# A nanobody against a Methylobacterium DUF6883 protein

The surface this nanobody covers combines a helix, several strands and their neighbouring loops, offering both hydrophobic side chains and exposed backbone. It belongs to a DUF6883 domain-containing protein from an unclassified Methylobacterium. Every structure and binding verdict here comes from computation rather than experiment.

Target sequence: MRIQGEKIVGYLLNPMHPKGGSKAKFLLRFGFTAGQPNILADALVDHYVSAPDVQMIFDAVGSRRIVCEGPIKGVDGREPWIRSVWLIEEDLYGRLLTVIPLPARRNASS

Starting nanobody: DVQLVESGGGLVQPGGSLRLSCAASESIARISVLAWYRQGPGEQRELVAVILNNGDTYYADSVKGRFTISRDNAKNMVYLLMSNLRPEDTAVYYCNRLLLDPWGQGTQVTVSS

This is the structural model for those sequences.
């Protein structure tokens, strides 16, 4: 698994990001900080390893993705639910594409 | 960190069958995605079979209908049952959590008459 530091600092934990600001406000609320980006990176890998809901999907050009839905352990001990999307690259590394907050207790009917 | 150790490889004739085993050092019941990979001589490693924690499976086109991945959470084992083997299936086979390091040493499968 590879998670780029600029995706963490510049996007996932940047509340001023035009497309990701609401995701950042969500993650910052659970104690993740841009000053310690590896804490979020490790939490995302742990979420991936043990996610209860996983799918493997293909896009229109044949790329393979893993979609994981499950809890992520916050620094404060809370476990909010997220959807993470990982691209299976040709060298068989997983690249994090996005993180999407989910409603509590997997209530995704919004 | 979980360690996964492959075994069960060997020399087999074309059309033969072989079952590979993968023993985990810790419980696999909560591991979301497990996979078998292979790397043939002079080739890049390729993904062969995937098993999700809900039991869904996915296979490379080259092995569909011939290979079966399974998991036994009670025994902490992952298996690859290979049937109707062909010379092009000759490779070192690896078991791992999908997309995670480190890799084990693998188990050699050689299909030759």

Numbering is sequential along each chain, with no antibody scheme. Each trial edits the reference, the best design so far, which changes only when a trial beats it.

## CDR3 and its neighbouring loops

Do L52F and D101G raise, lower or preserve binding? They lower it, the prediction says. In CDR2, Phe52 keeps leucine's contact with target Val54 and adds Gln55, while Gly101 in CDR3 gives up a faint touch on target Tyr93. These small changes do not explain the decline.

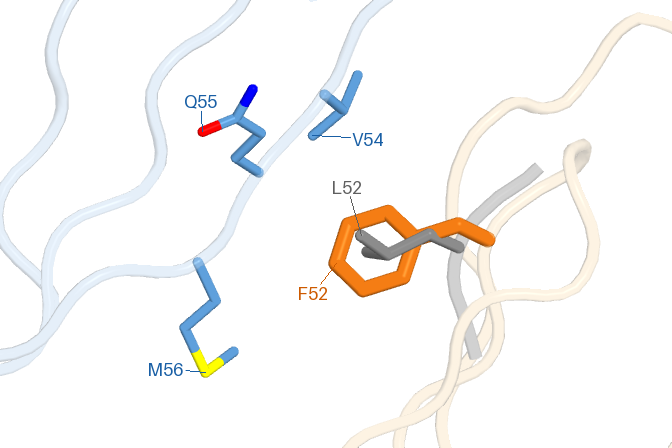
L52F beside target Val54, Gln55 and Met56, with the old side chain gray, the new one orange and the target blue. Throughout, dashed lines are the polar contacts of just the one model drawn; the description keeps to bonds found in a majority of the models.

Do N54L and L99V weaken the interaction? Yes, it is predicted to weaken. Binder position 54 only grazes the target either way. Leu99 lies against target Met1, Ile88, Leu92 and Gly94; valine loses Leu92 and picks up Tyr48 and Tyr93. The shorter side chain may fit this hydrophobic patch less well.

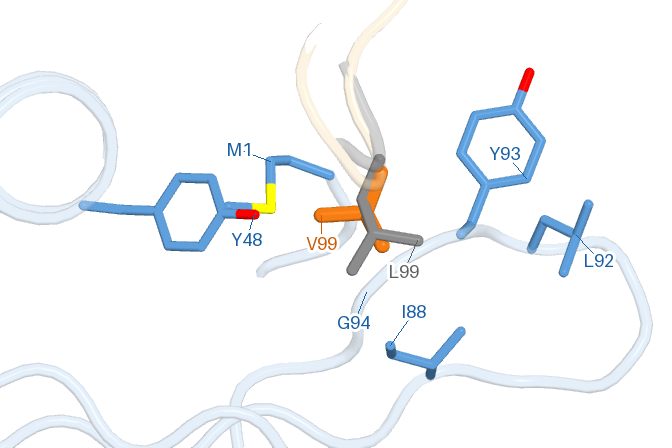
L99V among target Met1, Tyr48, Ile88, Leu92, Tyr93 and Gly94.

Would I31S and L99Y make a better or a worse binder? A far worse one in the model, with no reliable placement on the target. Ile31 in CDR1 only brushed target Val49, so the likelier cause is a bulky tyrosine in Leu99's place.

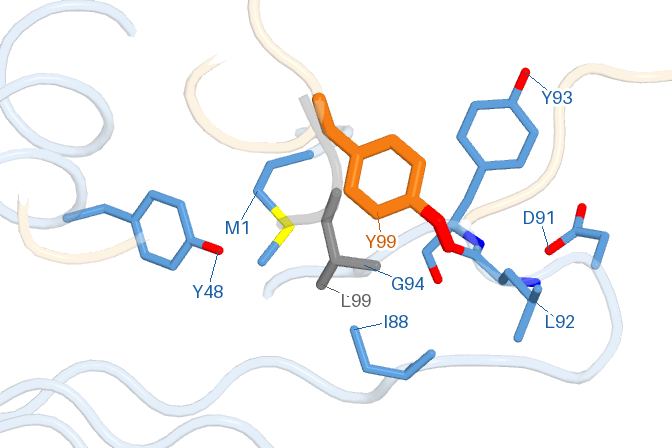
L99Y near target Met1, Tyr48, Ile88, Leu92 and Tyr93.

What is your call on Y58I and D101R: keep, cut or indifferent? Keep; predicted binding improves, and this becomes the reference. Ile58 rests on target Met56, as tyrosine did. Where aspartate hardly reached the target, Arg101 lies against Tyr93 and hydrogen-bonds to the backbone of Asp91 and Leu92. A long hydrogen-bond donor plausibly suits that loop, though the edits share the credit. Binder Leu99 also trades target Met1 for Ile66 and Tyr93.

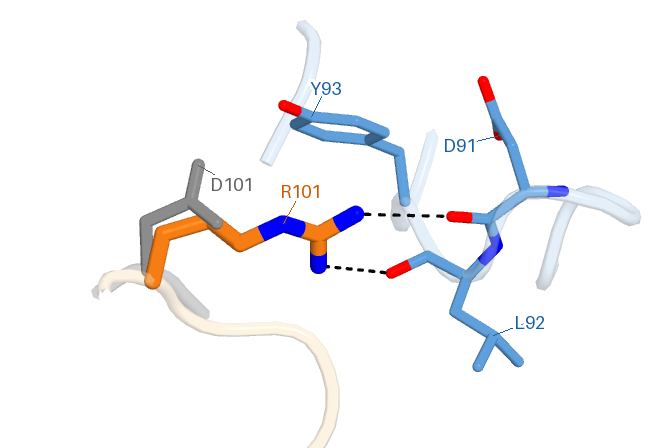
D101R beside target Asp91, Leu92 and Tyr93.

Which way do L99V and L100Y move binding? Sharply down, by prediction, leaving no dependable pose. Leu99 was packed against target Ile66, Ile88, Leu92 and Tyr93, and Leu100 against Met1 and Tyr48. Shrinking one while enlarging the other may spoil their joint fit.

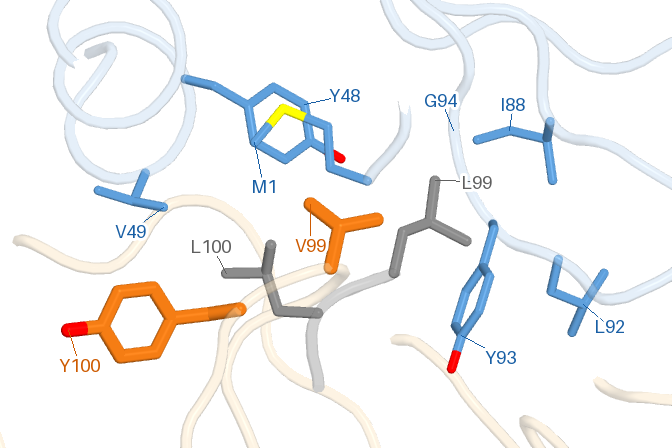
L99V and L100Y near target Met1, Tyr48, Ile88, Leu92 and Tyr93.

Is the interaction weakened by V50I and L99V? Yes, greatly, in the model, and the binder shifts position. Ile50 in CDR2 meets target Leu92 instead of Met56, while Val99 leaves leucine's patch for target Val45 and Val49. The framework's Tyr37 loses target Leu92. Even conservative edits can rearrange an interface.

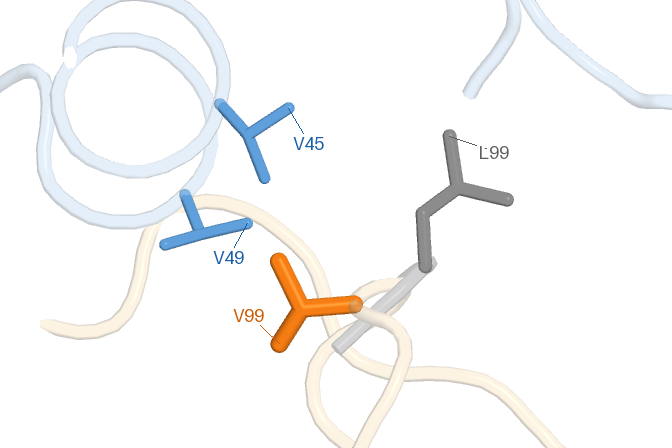
L99V near target Val45 and Val49, with the old binder overlaid on the new pose.

Is the binder better or worse with R30T and R101F? Much worse, as computed. Position 30 skims target Val49 and Ser50 with either residue. Phe101 still packs against target Tyr93 but cannot donate arginine's hydrogen bonds, and framework Arg45 loses target Leu92. Packing alone appears a poor substitute.

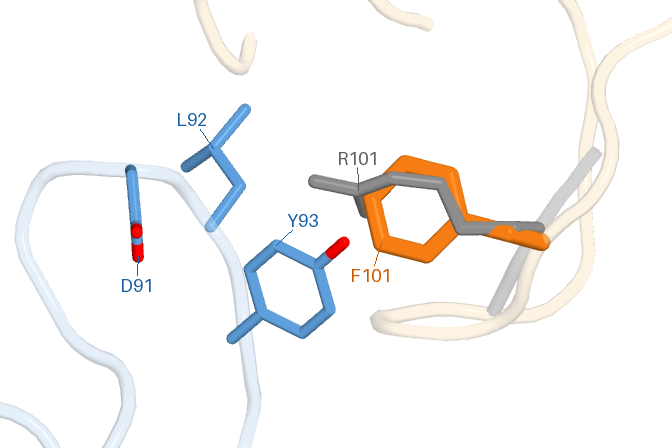
R101F beside target Asp91, Leu92 and Tyr93.

Should R30L and L99V be kept or cut? Cut; predicted binding falls steeply and no trustworthy pose emerges. Arg30 was peripheral, whereas Leu99 sat on the target's hydrophobic patch. Valine at 99 has now failed with several partners, which casts suspicion on it.

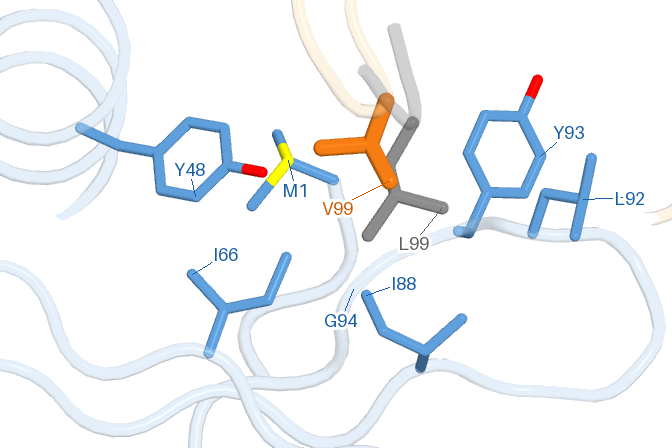
L99V near target Ile66, Ile88, Leu92 and Tyr93.

Do I31F and R101P raise binding, lower it or leave it alone? They lower it greatly in the prediction. Phe31 firms up a faint contact with target Val49, but Pro101, with no hydrogen-bond donor, has no lasting contact at all. Binder Arg45 and Leu100 also lose target Leu92 and Tyr48, respectively.

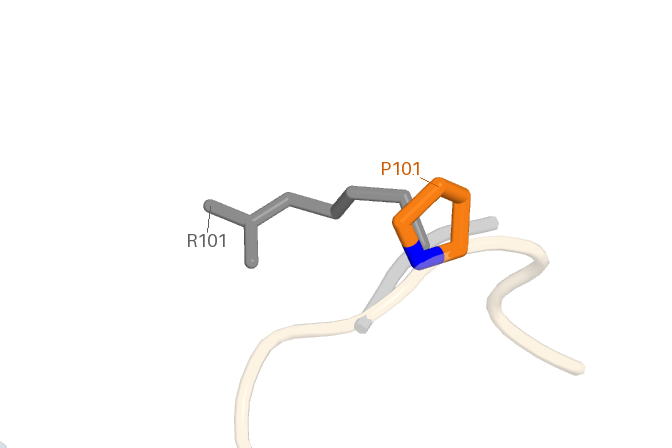
R101P, with the old binder overlaid on the new pose and no target residue near enough to draw.

## Around the target's helix

Do S32G and L98I loosen the interaction? Yes, it is modelled as far weaker. Ser32 in CDR1 hydrogen-bonded to the backbone of target Val49 and Ala51; glycine, lacking the hydroxyl, only grazes them. Ile98 keeps leucine's backbone hydrogen bond to target Tyr48 but loses Ile66. Either loss could matter.

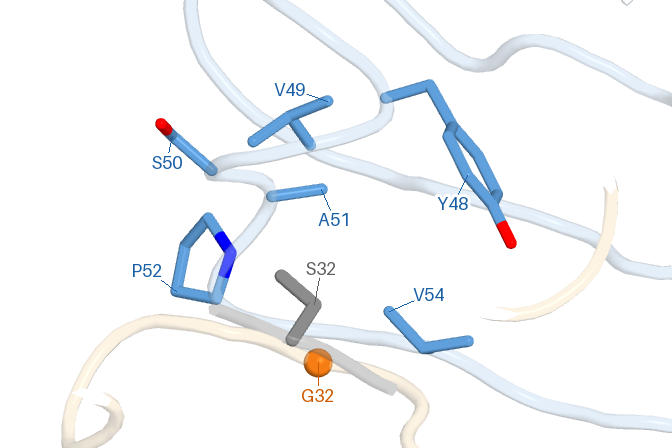
S32G beside target Val49, Ser50, Ala51 and Val54.

Do R97Q and L100F give a better binder or a worse one? A worse one, computationally. Position 97 stays marginal, and Phe100 adds target Val49 to Met1 and Tyr48. Next door, however, Leu99 loses target Ile66 and Leu92, so the ring may gain its contact at a neighbour's expense.

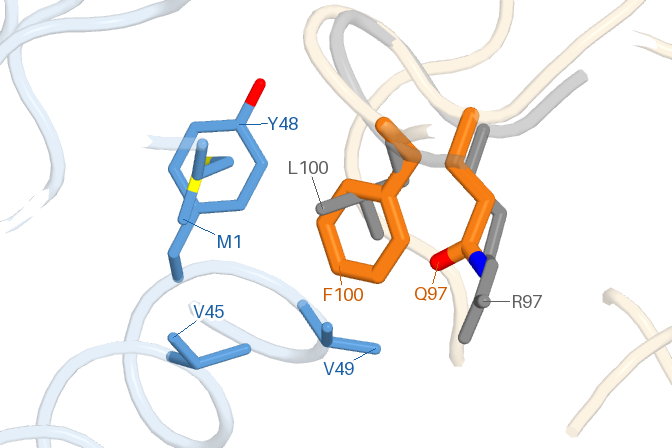
L100F and R97Q near target Met1, Val45, Tyr48 and Val49.

Keep, cut or indifferent for R30K and S32T? Cut; expected binding worsens. Lys30 is as peripheral as arginine. Thr32 retains the hydrogen bond to target Ala51 and touches Val54, but loses both kinds of bond to Val49, through side chain and backbone. Its extra methyl may disturb the close approach to the helix.

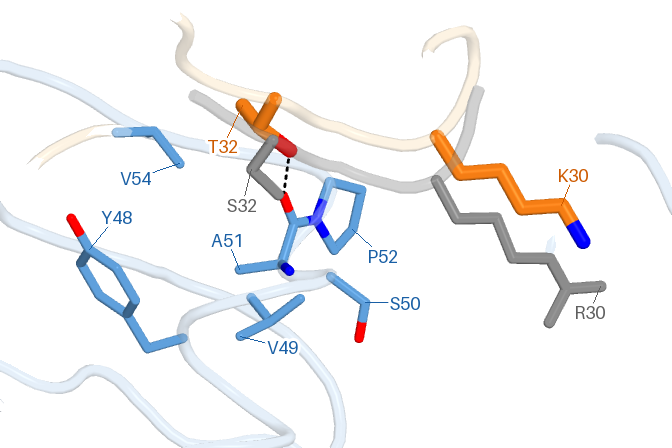
S32T and R30K near target Val49, Ser50, Ala51 and Val54.

## CDR2, CDR3 and the target's strands

What do N53L and D56E do to binding? They raise it in the prediction, giving a new reference. Neither CDR2 position holds a steady contact before or after. Binder Ser32 gains packing against target Ser50, but the contacts offer little explanation.

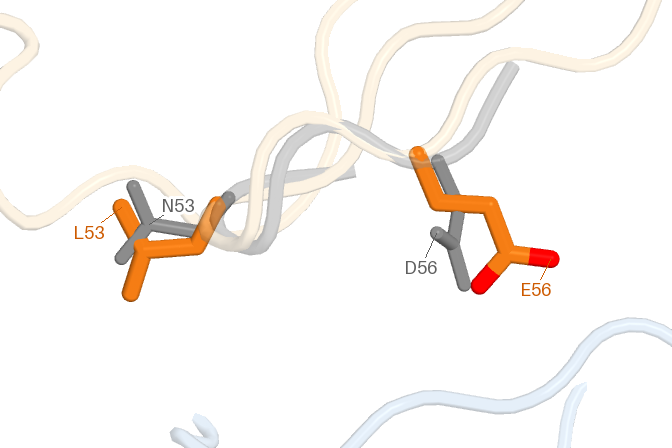
N53L and D56E, with no target residue near enough to draw.

Does the interaction weaken with L52F and R101F? Yes, the predicted loss is large. Leu52 only brushed target Val54, whereas Phe52 covers Val54, Gln55 and Met56, though binder Val50 loses Met56. Phe101 packs against target Leu92 and Tyr93 without arginine's hydrogen bonds. Again, added packing does not seem to replace them.

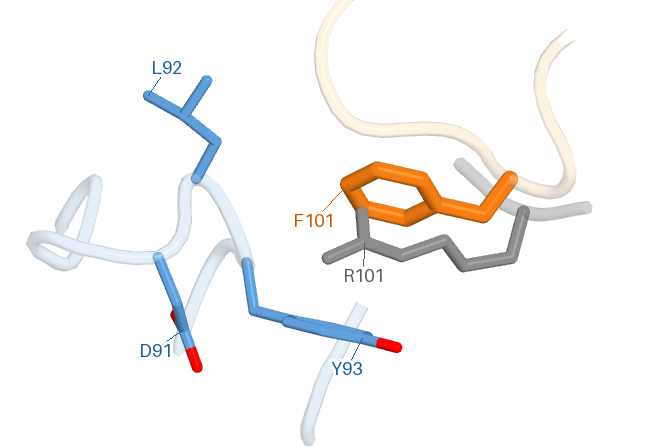
R101F beside target Asp91, Leu92 and Tyr93.

Would you expect a better or a worse binder from R30Y and S32I? The model gives a far worse one that it cannot place with confidence. Arg30 contributed little contact, while Ser32 bonded to target Val49 and Ala51. Isoleucine is bulkier and has no hydroxyl, a plausible cause.

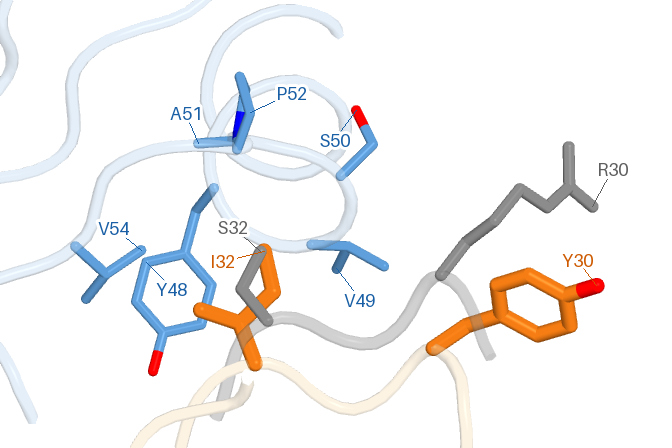
S32I and R30Y near target Val49, Ser50 and Ala51.

What is the call on L98F and R101D? Cut; computed binding worsens. Phe98 keeps the bond to target Tyr48 and extends its packing from Ile66 to Met56 and Ile88. Asp101, however, loses all of arginine's steady contacts, and its negative charge probably suits the backbone oxygens of that loop poorly.

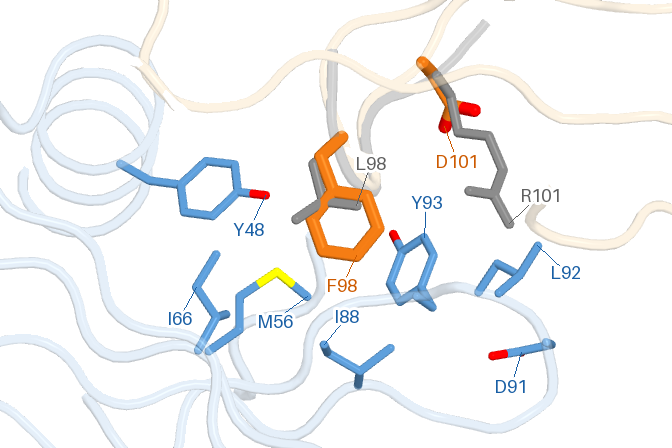
L98F and R101D near target Tyr48, Met56, Ile66, Ile88, Asp91, Leu92 and Tyr93.

Do I58W and L98F raise, lower or preserve binding? They raise it in the model, and both enter the reference. Trp58 covers target Met56 and Phe58, as isoleucine did, while binder Leu52 and Glu56 now also reach Met56. Phe98 keeps target Tyr48 and Ile66 and adds Ile88, as Leu99 lets go of Ile66. Broad rings plausibly suit these hydrophobic strands, though neither edit is tested alone.

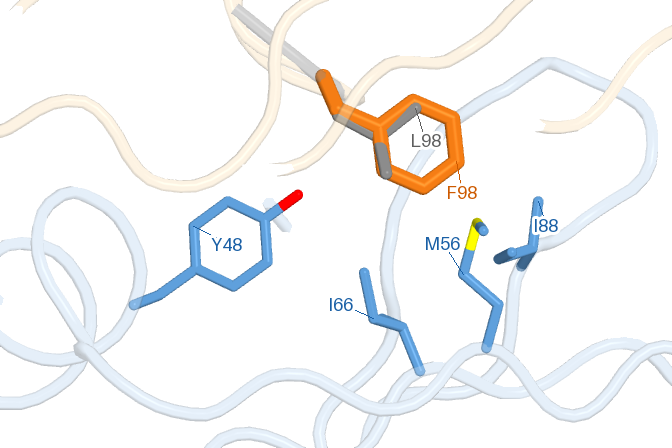
L98F among target Tyr48, Met56, Ile66 and Ile88.

## The whole interface

This last reference is the best design, with a confidently modelled interface and far better predicted binding than the start. It carries N53L, D56E, Y58W, L98F and D101R.

Final nanobody: DVQLVESGGGLVQPGGSLRLSCAASESIARISVLAWYRQGPGEQRELVAVILLNGETWYADSVKGRFTISRDNAKNMVYLLMSNLRPEDTAVYYCNRFLLRPWGQGTQVTVSS

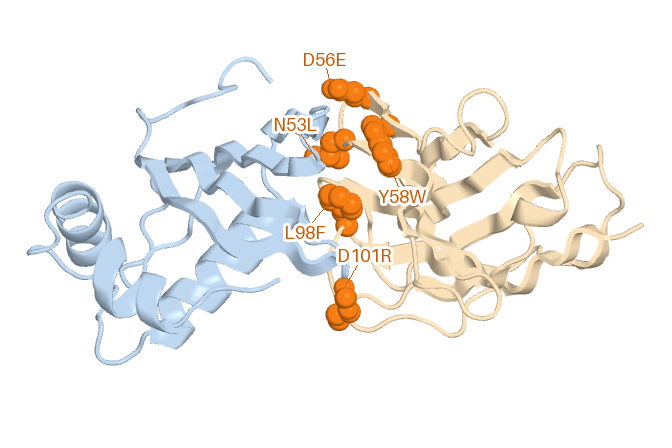
The final complex, target pale blue and binder pale orange, with side chains that differ from the start as orange spheres.

The predictions favor a hydrophobic centre flanked by hydrogen bonds to the target's backbone. In the centre, they favor binder Phe98 against target Ile66 and Ile88, Leu99 against Ile88, Leu92 and Tyr93, and Leu100 against Met1 and Tyr48. Binder Val50, Leu52 and Trp58 cover target Met56, while framework Tyr37 and Arg45 meet Leu92.

On the flanks, they favor a small hydroxyl, Ser32, at target Val49 and Ala51, and a long donor, Arg101, at target Asp91 and Leu92. Since edits always come in pairs, individual preferences remain inferences. Still, the predictions argue against replacing binder Ser32 or Arg101, putting valine or tyrosine at 99, or adding rings at 52 or 100 simply to touch more of the target.